Shaping a nanobody against a RovC-like domain

A helical leucine lay at the heart of the binding site, its hydrophobic side chain flanked by a lysine and an aspartate. It belonged to the target, a Mesorhizobium T6SS transcription factor RovC-like DNA binding domain-containing protein, possibly represented here by a single domain. All structures and binding effects were computed, and none was tested experimentally.

Target sequence: MKYTDVEPGPQDEVPWSERLTAYDKEHFKTYLRFLDASAADASSEEMAQVILGIDPAEEPVRARKAARSHLDRANWMMMTGYSRK

Starting nanobody: EVQLLESGGGEVQPGGSLRLSCAASGFTVSDYLMSWYRQAPGKQREWVSTILRNGYTGYAESVKGRFTISRDNAKNTLYLQMSSLRAEDTAVYYCAKEEYISPSYPEPYISWGQGTLVTVKP

Modelled complex:
């Protein structure tokens, strides 16, 4: 059975705030995928390719930056903003 | 063989509650990222909730505070407790086993159940 992406398409760079943003609310699943992949020791390139659809062979800097942006936000949400709910 | 069997759907009035179950076989639910999705007629399947291997949970904004995902590892079963149901919650609900990202999985793969229909009467 093939994966079907049922979320709105993510951006490269996560909007950052000390509060939950509209992007956060629309992409909670994306963040959970980053957390799961990080726990399994996936590389930034793998995460960007599988989760964000960025080809790291074609766009290596973009892939790493986008994956880092999302993983940093996901970790913030787990540690501070997300855990309240 | 991986199998996911949803149950517990039905008709309910607005404000009502339902508990969905997903009996899993062929794998251990606590070893995977497990999710609920839903699909209303004419719409794309949308994410509802996920429980991570370590027990951390996440919810779509539209259901946060009304739905609770959980699992019973002894029964190898995933649950979705739905309360304060609204007409917009009407959909077929799907249990999903999601493969985590690793060097062995260049694309994500999701195993789906057959779905269970939830109808919230207007």
């Amino acid at each position: 059975m093939k994966y079907t992406d049922v979320e709105p398409g993510p951006q490269d760079e996560v909007p950052w705030s000390e509060r939950l943003t509209a992007y956060d609310k629309e992409h909670f699943k994306t963040y959970l995928r980053f957390l799961d992949a990080s726990a399994a020791d996936a590389s930034s390139e793998e995460m960007a390719q599988v989760i964000l659809g960025i080809d790291p062979a074609e766009e290596p800097v973009r892939a790493r930056k986008a994956a880092r942006s999302h993983l940093d936000r996901a970790n913030w949400m787990m540690m501070t903003g997300y855990s309240r709910k | 063989e991986v199998q996911l069997l949803e149950s517990g759907g039905g008709e309910v009035q607005p404000g009502g509650s339902l508990r969905l179950s997903c009996a899993a076989s062929g794998f251990t639910v606590s070893d995977y990222l497990m999710s609920w999705y839903r699909q209303a007629p004419g719409k794309q399947r949308e994410w509802v909730s996920t429980i991570l291997r370590n027990g951390y949970t996440g919810y779509a904004e539209s259901v946060k505070g009304r739905f609770t995902i959980s699992r019973d590892n002894a029964k190898n079963t995933l649950y979705l407790q739905m309360s304060s149901l609204r007409a917009e919650d009407t959909a077929v609900y799907y249990c999903a086993k999601e493969e985590y990202i690793s060097p062995s999985y260049p694309e994500p793969y999701i195993s789906w159940g057959q779905g269970t229909l939830v109808t919230v009467k207007p």

Residues were numbered sequentially along each chain, without an antibody scheme. The nanobody's Trp47, Thr50, Leu52 and Tyr56 gathered around that leucine, target Leu32, while its Glu98 and Arg53 formed salt bridges with target Lys29 and Asp36, respectively. Each variant was built from the current lead, the best design so far, and compared with it.

The first variant put phenylalanine in place of Leu52, which rested on target Leu32 from CDR2, and methionine in place of Tyr105, a CDR3 residue without a steady partner. The model suggested far lower affinity. No reliable binding orientation emerged, so crowding by the new ring was only a possible explanation.

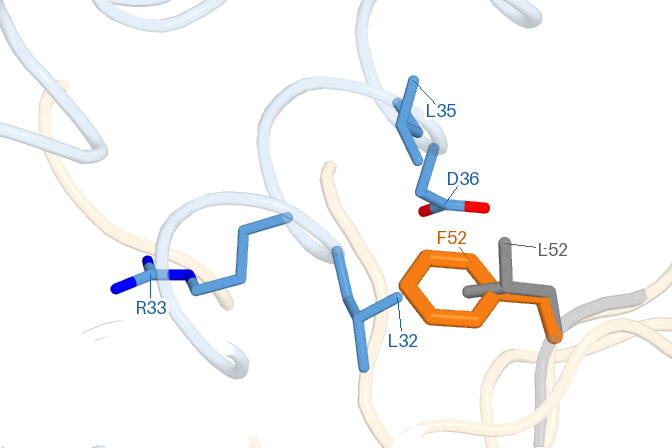
Phenylalanine in place of Leu52, overlaid on the earlier pose near target Leu32 and Leu35, with the old side chain gray, the new orange and target residues blue. Dashes in these pictures mark polar contacts in a single prediction; the discussion ignores those that don't recur across predictions.

Next came lysine in place of Arg53, the partner of target Asp36, and phenylalanine in place of Tyr56, which touched target Leu32 and Met78. These CDR2 mutations were predicted to make binding far stronger, and both were kept. Lys53 preserved the salt bridge, while Phe56 added target Phe28 and Tyr82 to its contacts. A ring without a hydroxyl probably suited this hydrophobic patch, although neither mutation was tested alone.

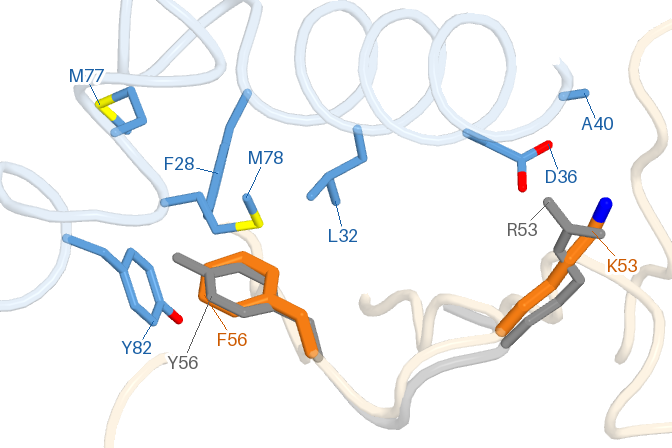
Phenylalanine in place of Tyr56 and lysine in place of Arg53, with target Phe28, Leu32, Asp36, Met78 and Tyr82.

Isoleucine in place of Phe56, on that patch, was combined with leucine in place of Tyr59, which had a backbone hydrogen bond to target Tyr82, and tyrosine in place of Ile101, which grazed target Val50. Predicted affinity declined. Ile56 kept target Met78 but traded Phe28, Leu32 and Tyr82 for Arg84 and Lys85, and Leu59 lacked the hydrogen bond. These losses may have outweighed Tyr101's packing on target Ala40 and Ala42.

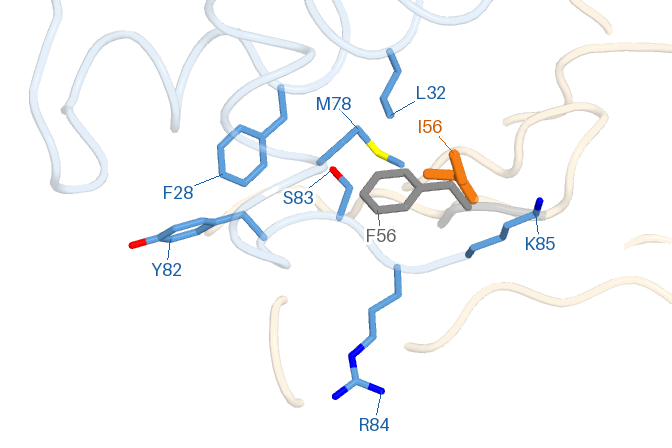
Isoleucine in place of Phe56, with target Phe28, Met78, Arg84 and Lys85.

Another variant carried leucine in place of Phe56, on the same patch, and aspartate in place of Glu99, which made a backbone hydrogen bond to target Tyr3. Modeling indicated much lower affinity. The complex was too uncertain to interpret, though leucine might have covered the patch less fully than a flat ring.

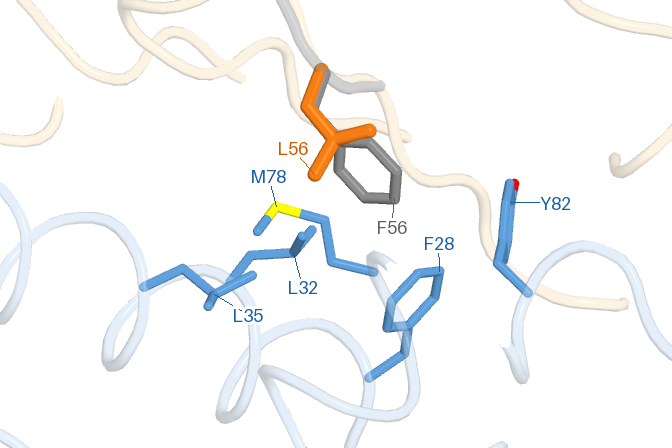
Leucine in place of Phe56, overlaid on the earlier pose near target Phe28, Leu32 and Met78.

Isoleucine in place of Thr50, which lay against target Lys29 and Leu32, accompanied tyrosine in place of Pro103, which met target Glu46. The pair was expected to render the nanobody a far weaker binder. It could not be placed reliably on the target; added bulk or the loss of proline's restraint on CDR3 might have been responsible.

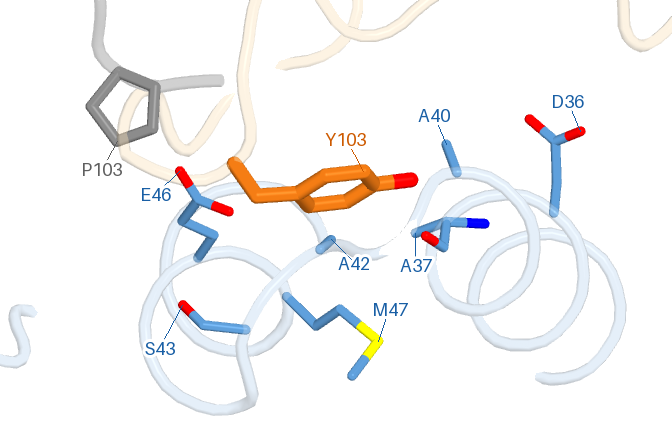
Tyrosine in place of Pro103, overlaid on the earlier pose near target Ala42 and Glu46.

CDR3 then received threonine in place of Tyr100 and arginine in place of Pro106. The tyrosine had hydrogen bonded to target Tyr3 and Glu46 and lain against Ala37, Ala42, Glu46 and Val50; the proline had no steady contact. Computed affinity improved, and this variant became the current lead. Thr100 only brushed target Asp36, and Arg106 target Val50, but the binder's Ile101 settled onto target Ala37 and Val50. A smaller neighbor may have made room for it.

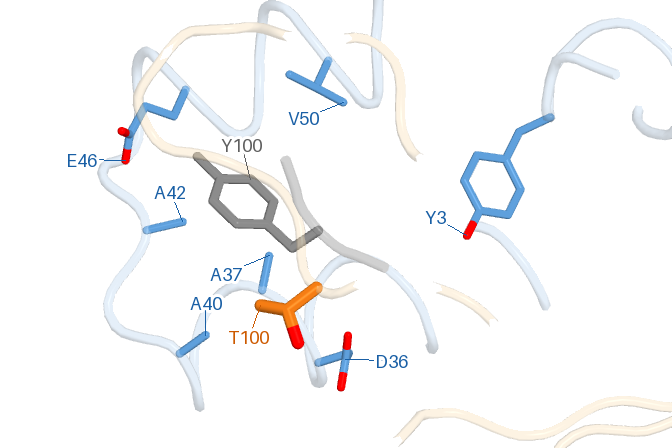
Threonine in place of Tyr100, with target Asp36, Ala37, Glu46 and Val50.

The next variant had arginine in place of Lys53 and tyrosine in place of Thr100, both beside target Asp36, plus aspartate in place of Pro108, which touched target Arg33 and Val50. The model suggested lower affinity than before. Asp108 formed a salt bridge with target Arg33, but both it and the binder's Ile101 lacked the earlier packing on target Val50. The charge pair apparently did not compensate.

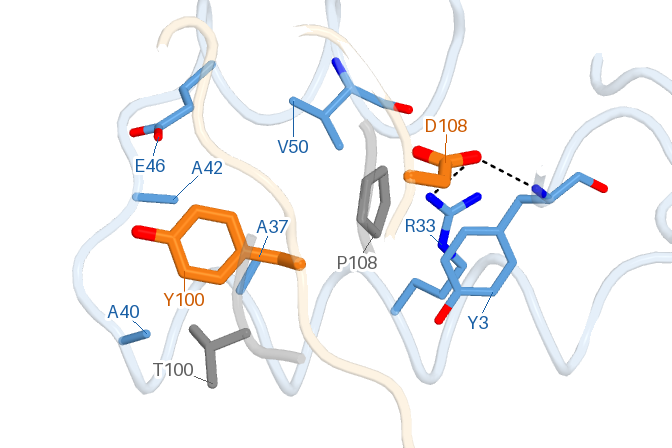
Tyrosine in place of Thr100 and aspartate in place of Pro108, with target Tyr3, Arg33 and Val50.

Isoleucine in place of Pro108, against target Arg33 and Val50, came with aspartate in place of Glu99 and arginine in place of Ser104, neither then in steady contact. Together they were predicted to strengthen binding, and all were carried forward. Ile108 kept proline's partners, Arg104 stayed free, and Asp99 approached the like-charged target Asp36, which lost its bridge to binder Lys53. However, the binder's Glu98 gained a bridge to target Arg33, and Thr100 gained packing on target Ala37 and a backbone hydrogen bond to Asp36. The benefit plausibly came from a reseating of the whole loop.

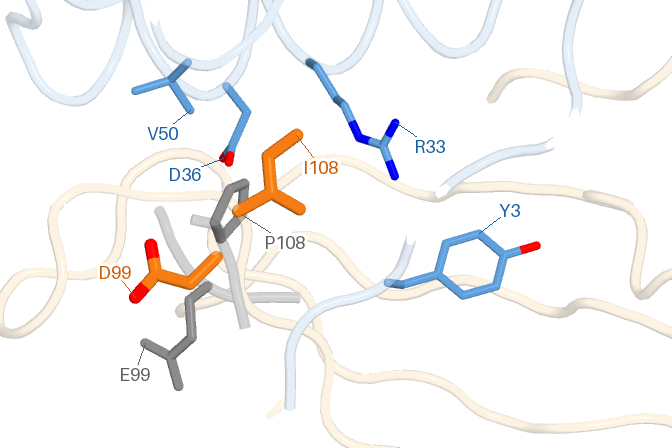
Isoleucine in place of Pro108 and aspartate in place of Glu99, with target Arg33, Asp36 and Val50.

Tryptophan in place of Ile101, now nestled among target Ala37, Glu46, Met47 and Val50, was paired with glutamate in place of Arg106, now bridged to target Glu46. Estimated affinity fell steeply. Trp101 made broad contact but missed target Met47, and Glu106 lost the bridge. Reversing a charge near an acidic partner probably contributed.

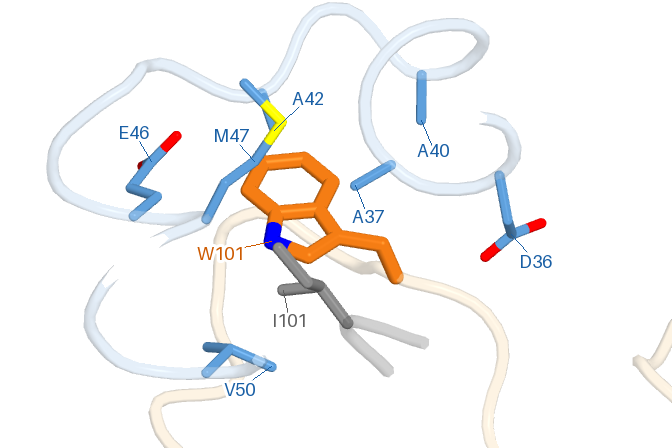
Tryptophan in place of Ile101, with target Ala37, Glu46, Met47 and Val50.

Tyrosine in place of Thr100 was then joined by proline in place of Ile108. The threonine had hydrogen bonded to target Asp36 amid Arg33, Ala37 and Ile51, while the isoleucine covered target Arg33 and Val50. The model pointed to far lower affinity. Both replacements reached only target Arg33, and binder Arg106 lost its salt bridge, suggesting that CDR3 had been displaced.

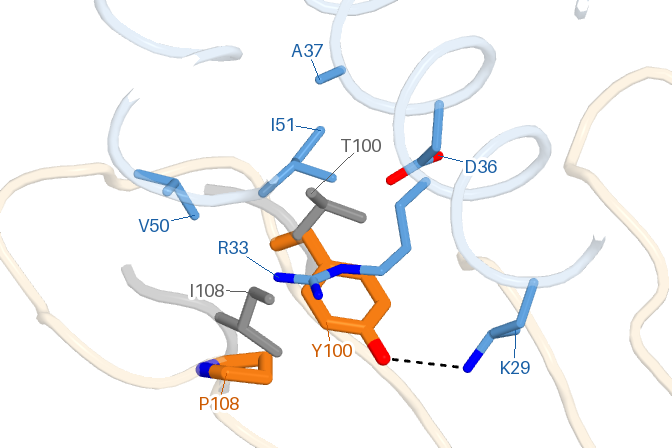
Tyrosine in place of Thr100 and proline in place of Ile108, with target Arg33, Asp36 and Val50.

A further variant put tyrosine in place of Phe56, on the hydrophobic patch, and threonine in place of Ile110, which skimmed target Arg33. It was expected to bind less tightly than the current lead. Tyr56 retained only target Met78, and Thr110 had no lasting contact. The hydroxyl again seemed a poor match, perhaps because burying a polar group without a partner is costly.

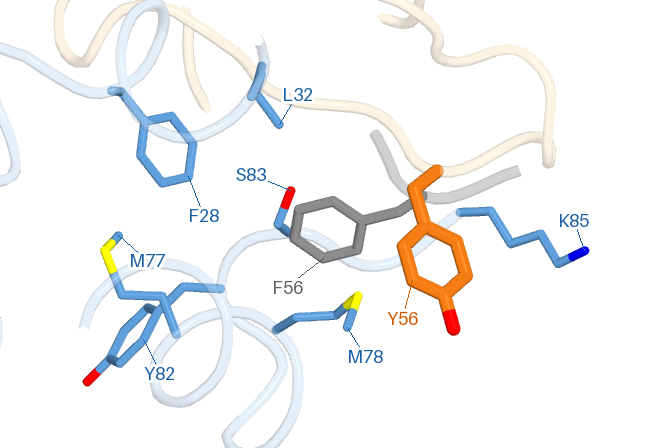
Tyrosine in place of Phe56, with target Phe28, Leu32, Met78 and Tyr82.

Valine went in place of both Ile101, whose contacts ran from target Ala37 to Met47 and Val50, and Arg106, the partner of target Glu46. Predicted affinity dropped. Val101 reached only target Ala37 and Ala42, and Val106 could form no salt bridge. Shorter reach and lost charge were both plausible causes.

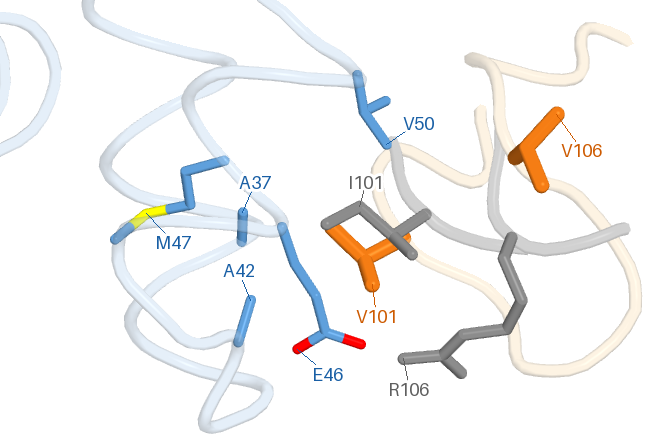
Valine in place of Ile101 and Arg106, with target Ala37, Ala42, Glu46 and Val50.

Leucine in place of Ile101, on that same surface, was tried with glutamate in place of Tyr109, which had no stable contact. Modeling suggested reduced affinity. Leu101 lay on target Ala37, Ala40 and Ala42, away from Met47 and Val50, while Glu109 found no partner. Since leucine and isoleucine are isomers, branching may have mattered as well as size.

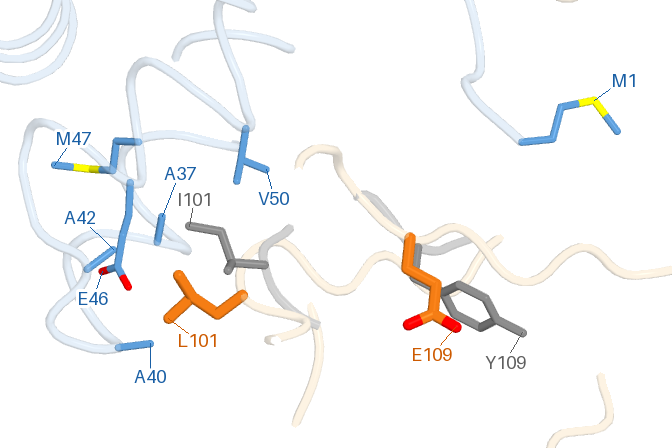
Leucine in place of Ile101 and glutamate in place of Tyr109, with target Ala37, Ala40, Ala42 and Met47.

Tyrosine in place of Thr100, the hydrogen bonding partner of target Asp36, was next combined with leucine in place of Ile101, whose partners included target Met47 and Val50. The mutations were predicted to weaken binding greatly. Tyr100 hydrogen bonded to target Asp36 and the backbone of Arg33 and Ala37, yet Leu101 merely grazed target Ala40 and binder Arg106 lost its bridge. The ring seemed to gain contacts at its neighbors' expense.

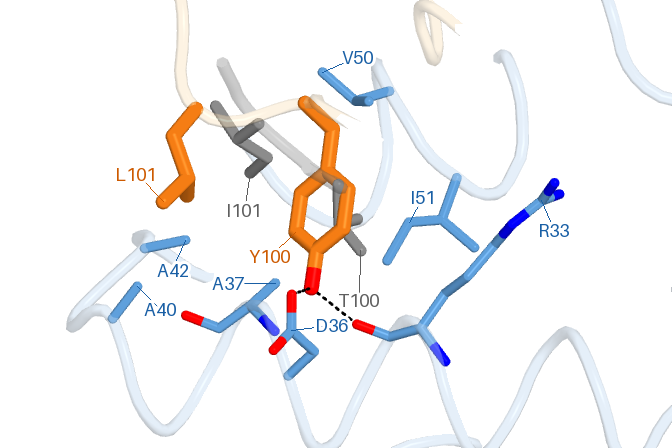
Tyrosine in place of Thr100 and leucine in place of Ile101, with target Arg33, Asp36, Ala37 and Ala40.

In CDR1 and CDR2, leucine in place of Ser35 and isoleucine in place of Tyr59 altered light contacts, the former with target Lys29 and the latter with target Phe28 and Tyr82. Computed affinity declined sharply. No dependable complex was obtained, though the serine might have occupied a space too small for leucine.

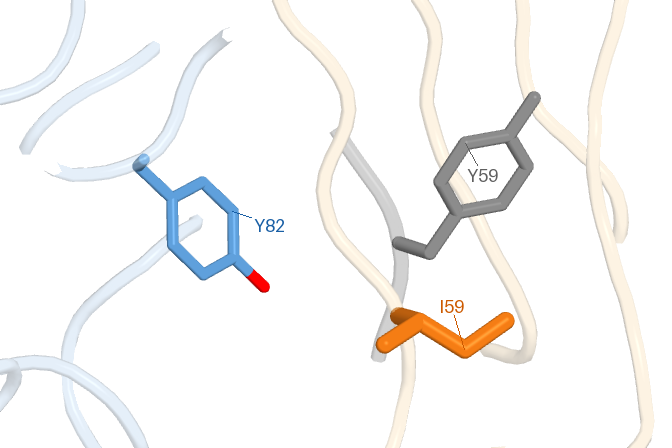
Isoleucine in place of Tyr59, with target Tyr82.

Phenylalanine in place of Thr100, bonded to target Asp36, accompanied leucine in place of Ile110, at the edge of target Arg33. The model suggested lower affinity. Leu110 met target Tyr3, while Phe100 lost the hydrogen bonds and spread over a surface including target Ala37 and Glu46, which binder Ile101 gave up. The adjacent side chains appeared to compete for one site.

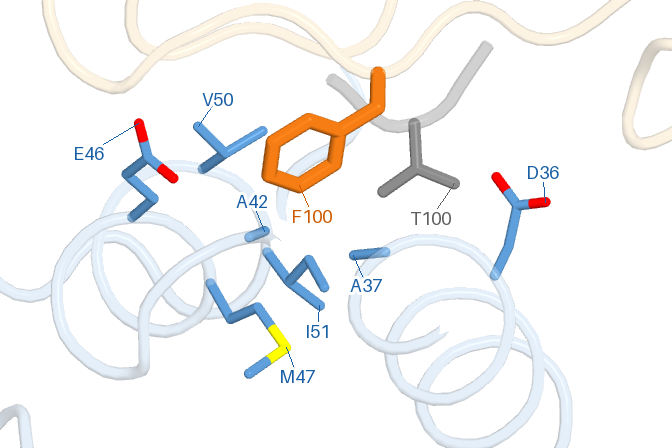
Phenylalanine in place of Thr100, with target Ala37, Glu46, Met47 and Val50.

Phenylalanine was introduced in place of both Tyr59, lightly touching target Phe28 and Tyr82, and Tyr109, which lacked a steady partner. The variant was expected to bind about equally well, and the current lead was retained. Phe59 brushed target Phe28 and Phe109 remained free, so neither hydroxyl seemed important.

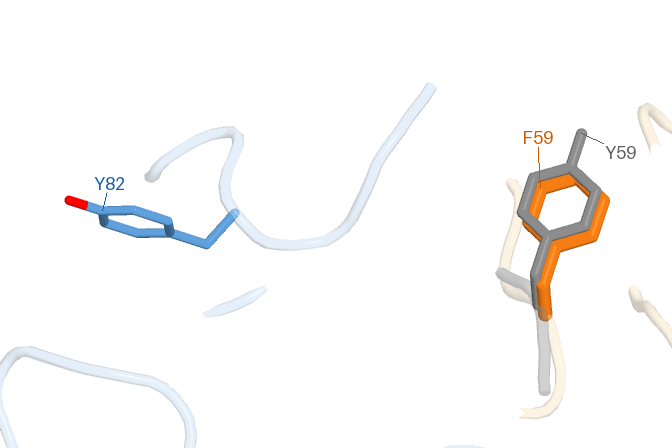
Phenylalanine in place of Tyr59, with target Tyr82.

Methionine in place of Ser35, just within reach of target Lys29, came with aspartate in place of Tyr109, still unengaged. Predicted affinity showed a large decline. The binding geometry was unresolved, but the result echoed the earlier enlargement of Ser35 and was consistent with limited room there.

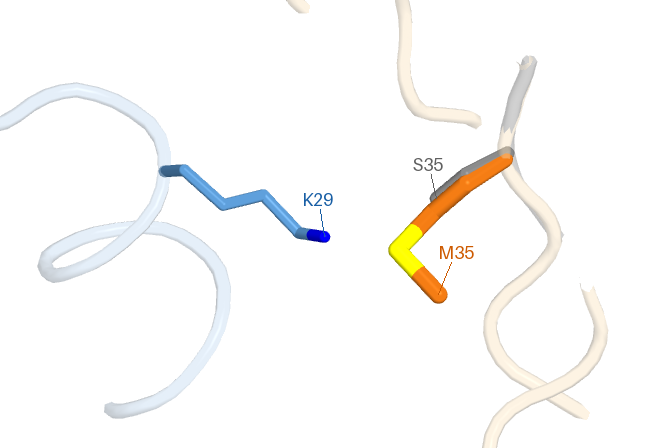
Methionine in place of Ser35, overlaid on the earlier pose near target Lys29.

Tryptophan went in place of both Phe56, on the hydrophobic patch, and Gly58, which skirted it, alongside glutamate in place of Ile108, against target Arg33 and Val50. The model indicated much lower affinity. Without a trustworthy complex, neither crowding by the large rings nor the new charge beside target Val50 could be singled out.

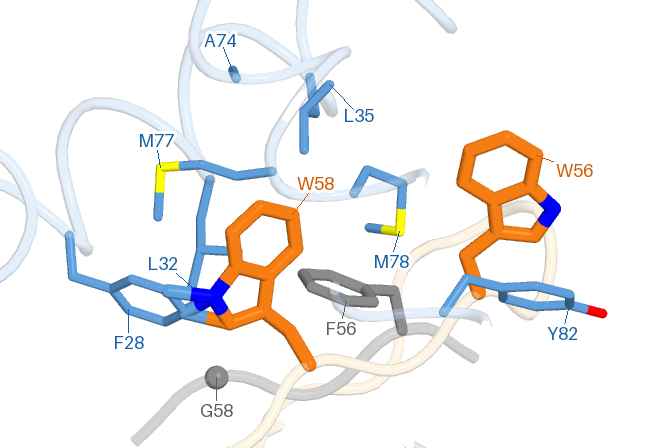
Tryptophan in place of Phe56 and Gly58, overlaid on the earlier pose near target Phe28, Leu32, Met78 and Tyr82.

The best design overall was the eighth variant, which differed from the start by Lys53, Phe56, Asp99, Thr100, Arg104, Arg106 and Ile108. Its interface was modeled with confidence, and its predicted binding was far stronger than that of the starting nanobody.

Final sequence: EVQLLESGGGEVQPGGSLRLSCAASGFTVSDYLMSWYRQAPGKQREWVSTILKNGFTGYAESVKGRFTISRDNAKNTLYLQMSSLRAEDTAVYYCAKEDTISPRYREIYISWGQGTLVTVKP

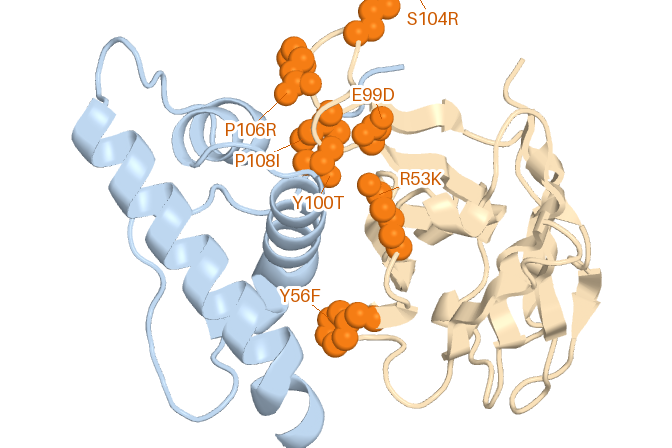
The final complex, with the target pale blue, the binder pale orange and side chains differing from the start as orange spheres.

The predictions favored a binder that covered two nonpolar areas of this target. Around target Phe28, Leu32, Met78 and Tyr82, they preferred phenylalanine at binder position 56, supported by Trp47, Thr50 and Leu52. Around target Ala37, Met47 and Val50, they favored isoleucines at binder positions 101 and 108, with a small, polar threonine at 100 bonding to target Asp36. Complementary charges completed the interface: binder Glu98 faced target Lys29 and Arg33, and binder Arg106 faced target Glu46.

Because mutations always came in groups, these preferences remained inferences. The predictions went against variants with bulk at binder positions 35 or 58, an aliphatic, hydroxylated or larger side chain at 56, a ring at 100, any tested replacement of Ile101, loss of the positive charge at 106, or an acid at 108. They favored side chains that fitted together with their neighbors over those that gained contacts by displacing them.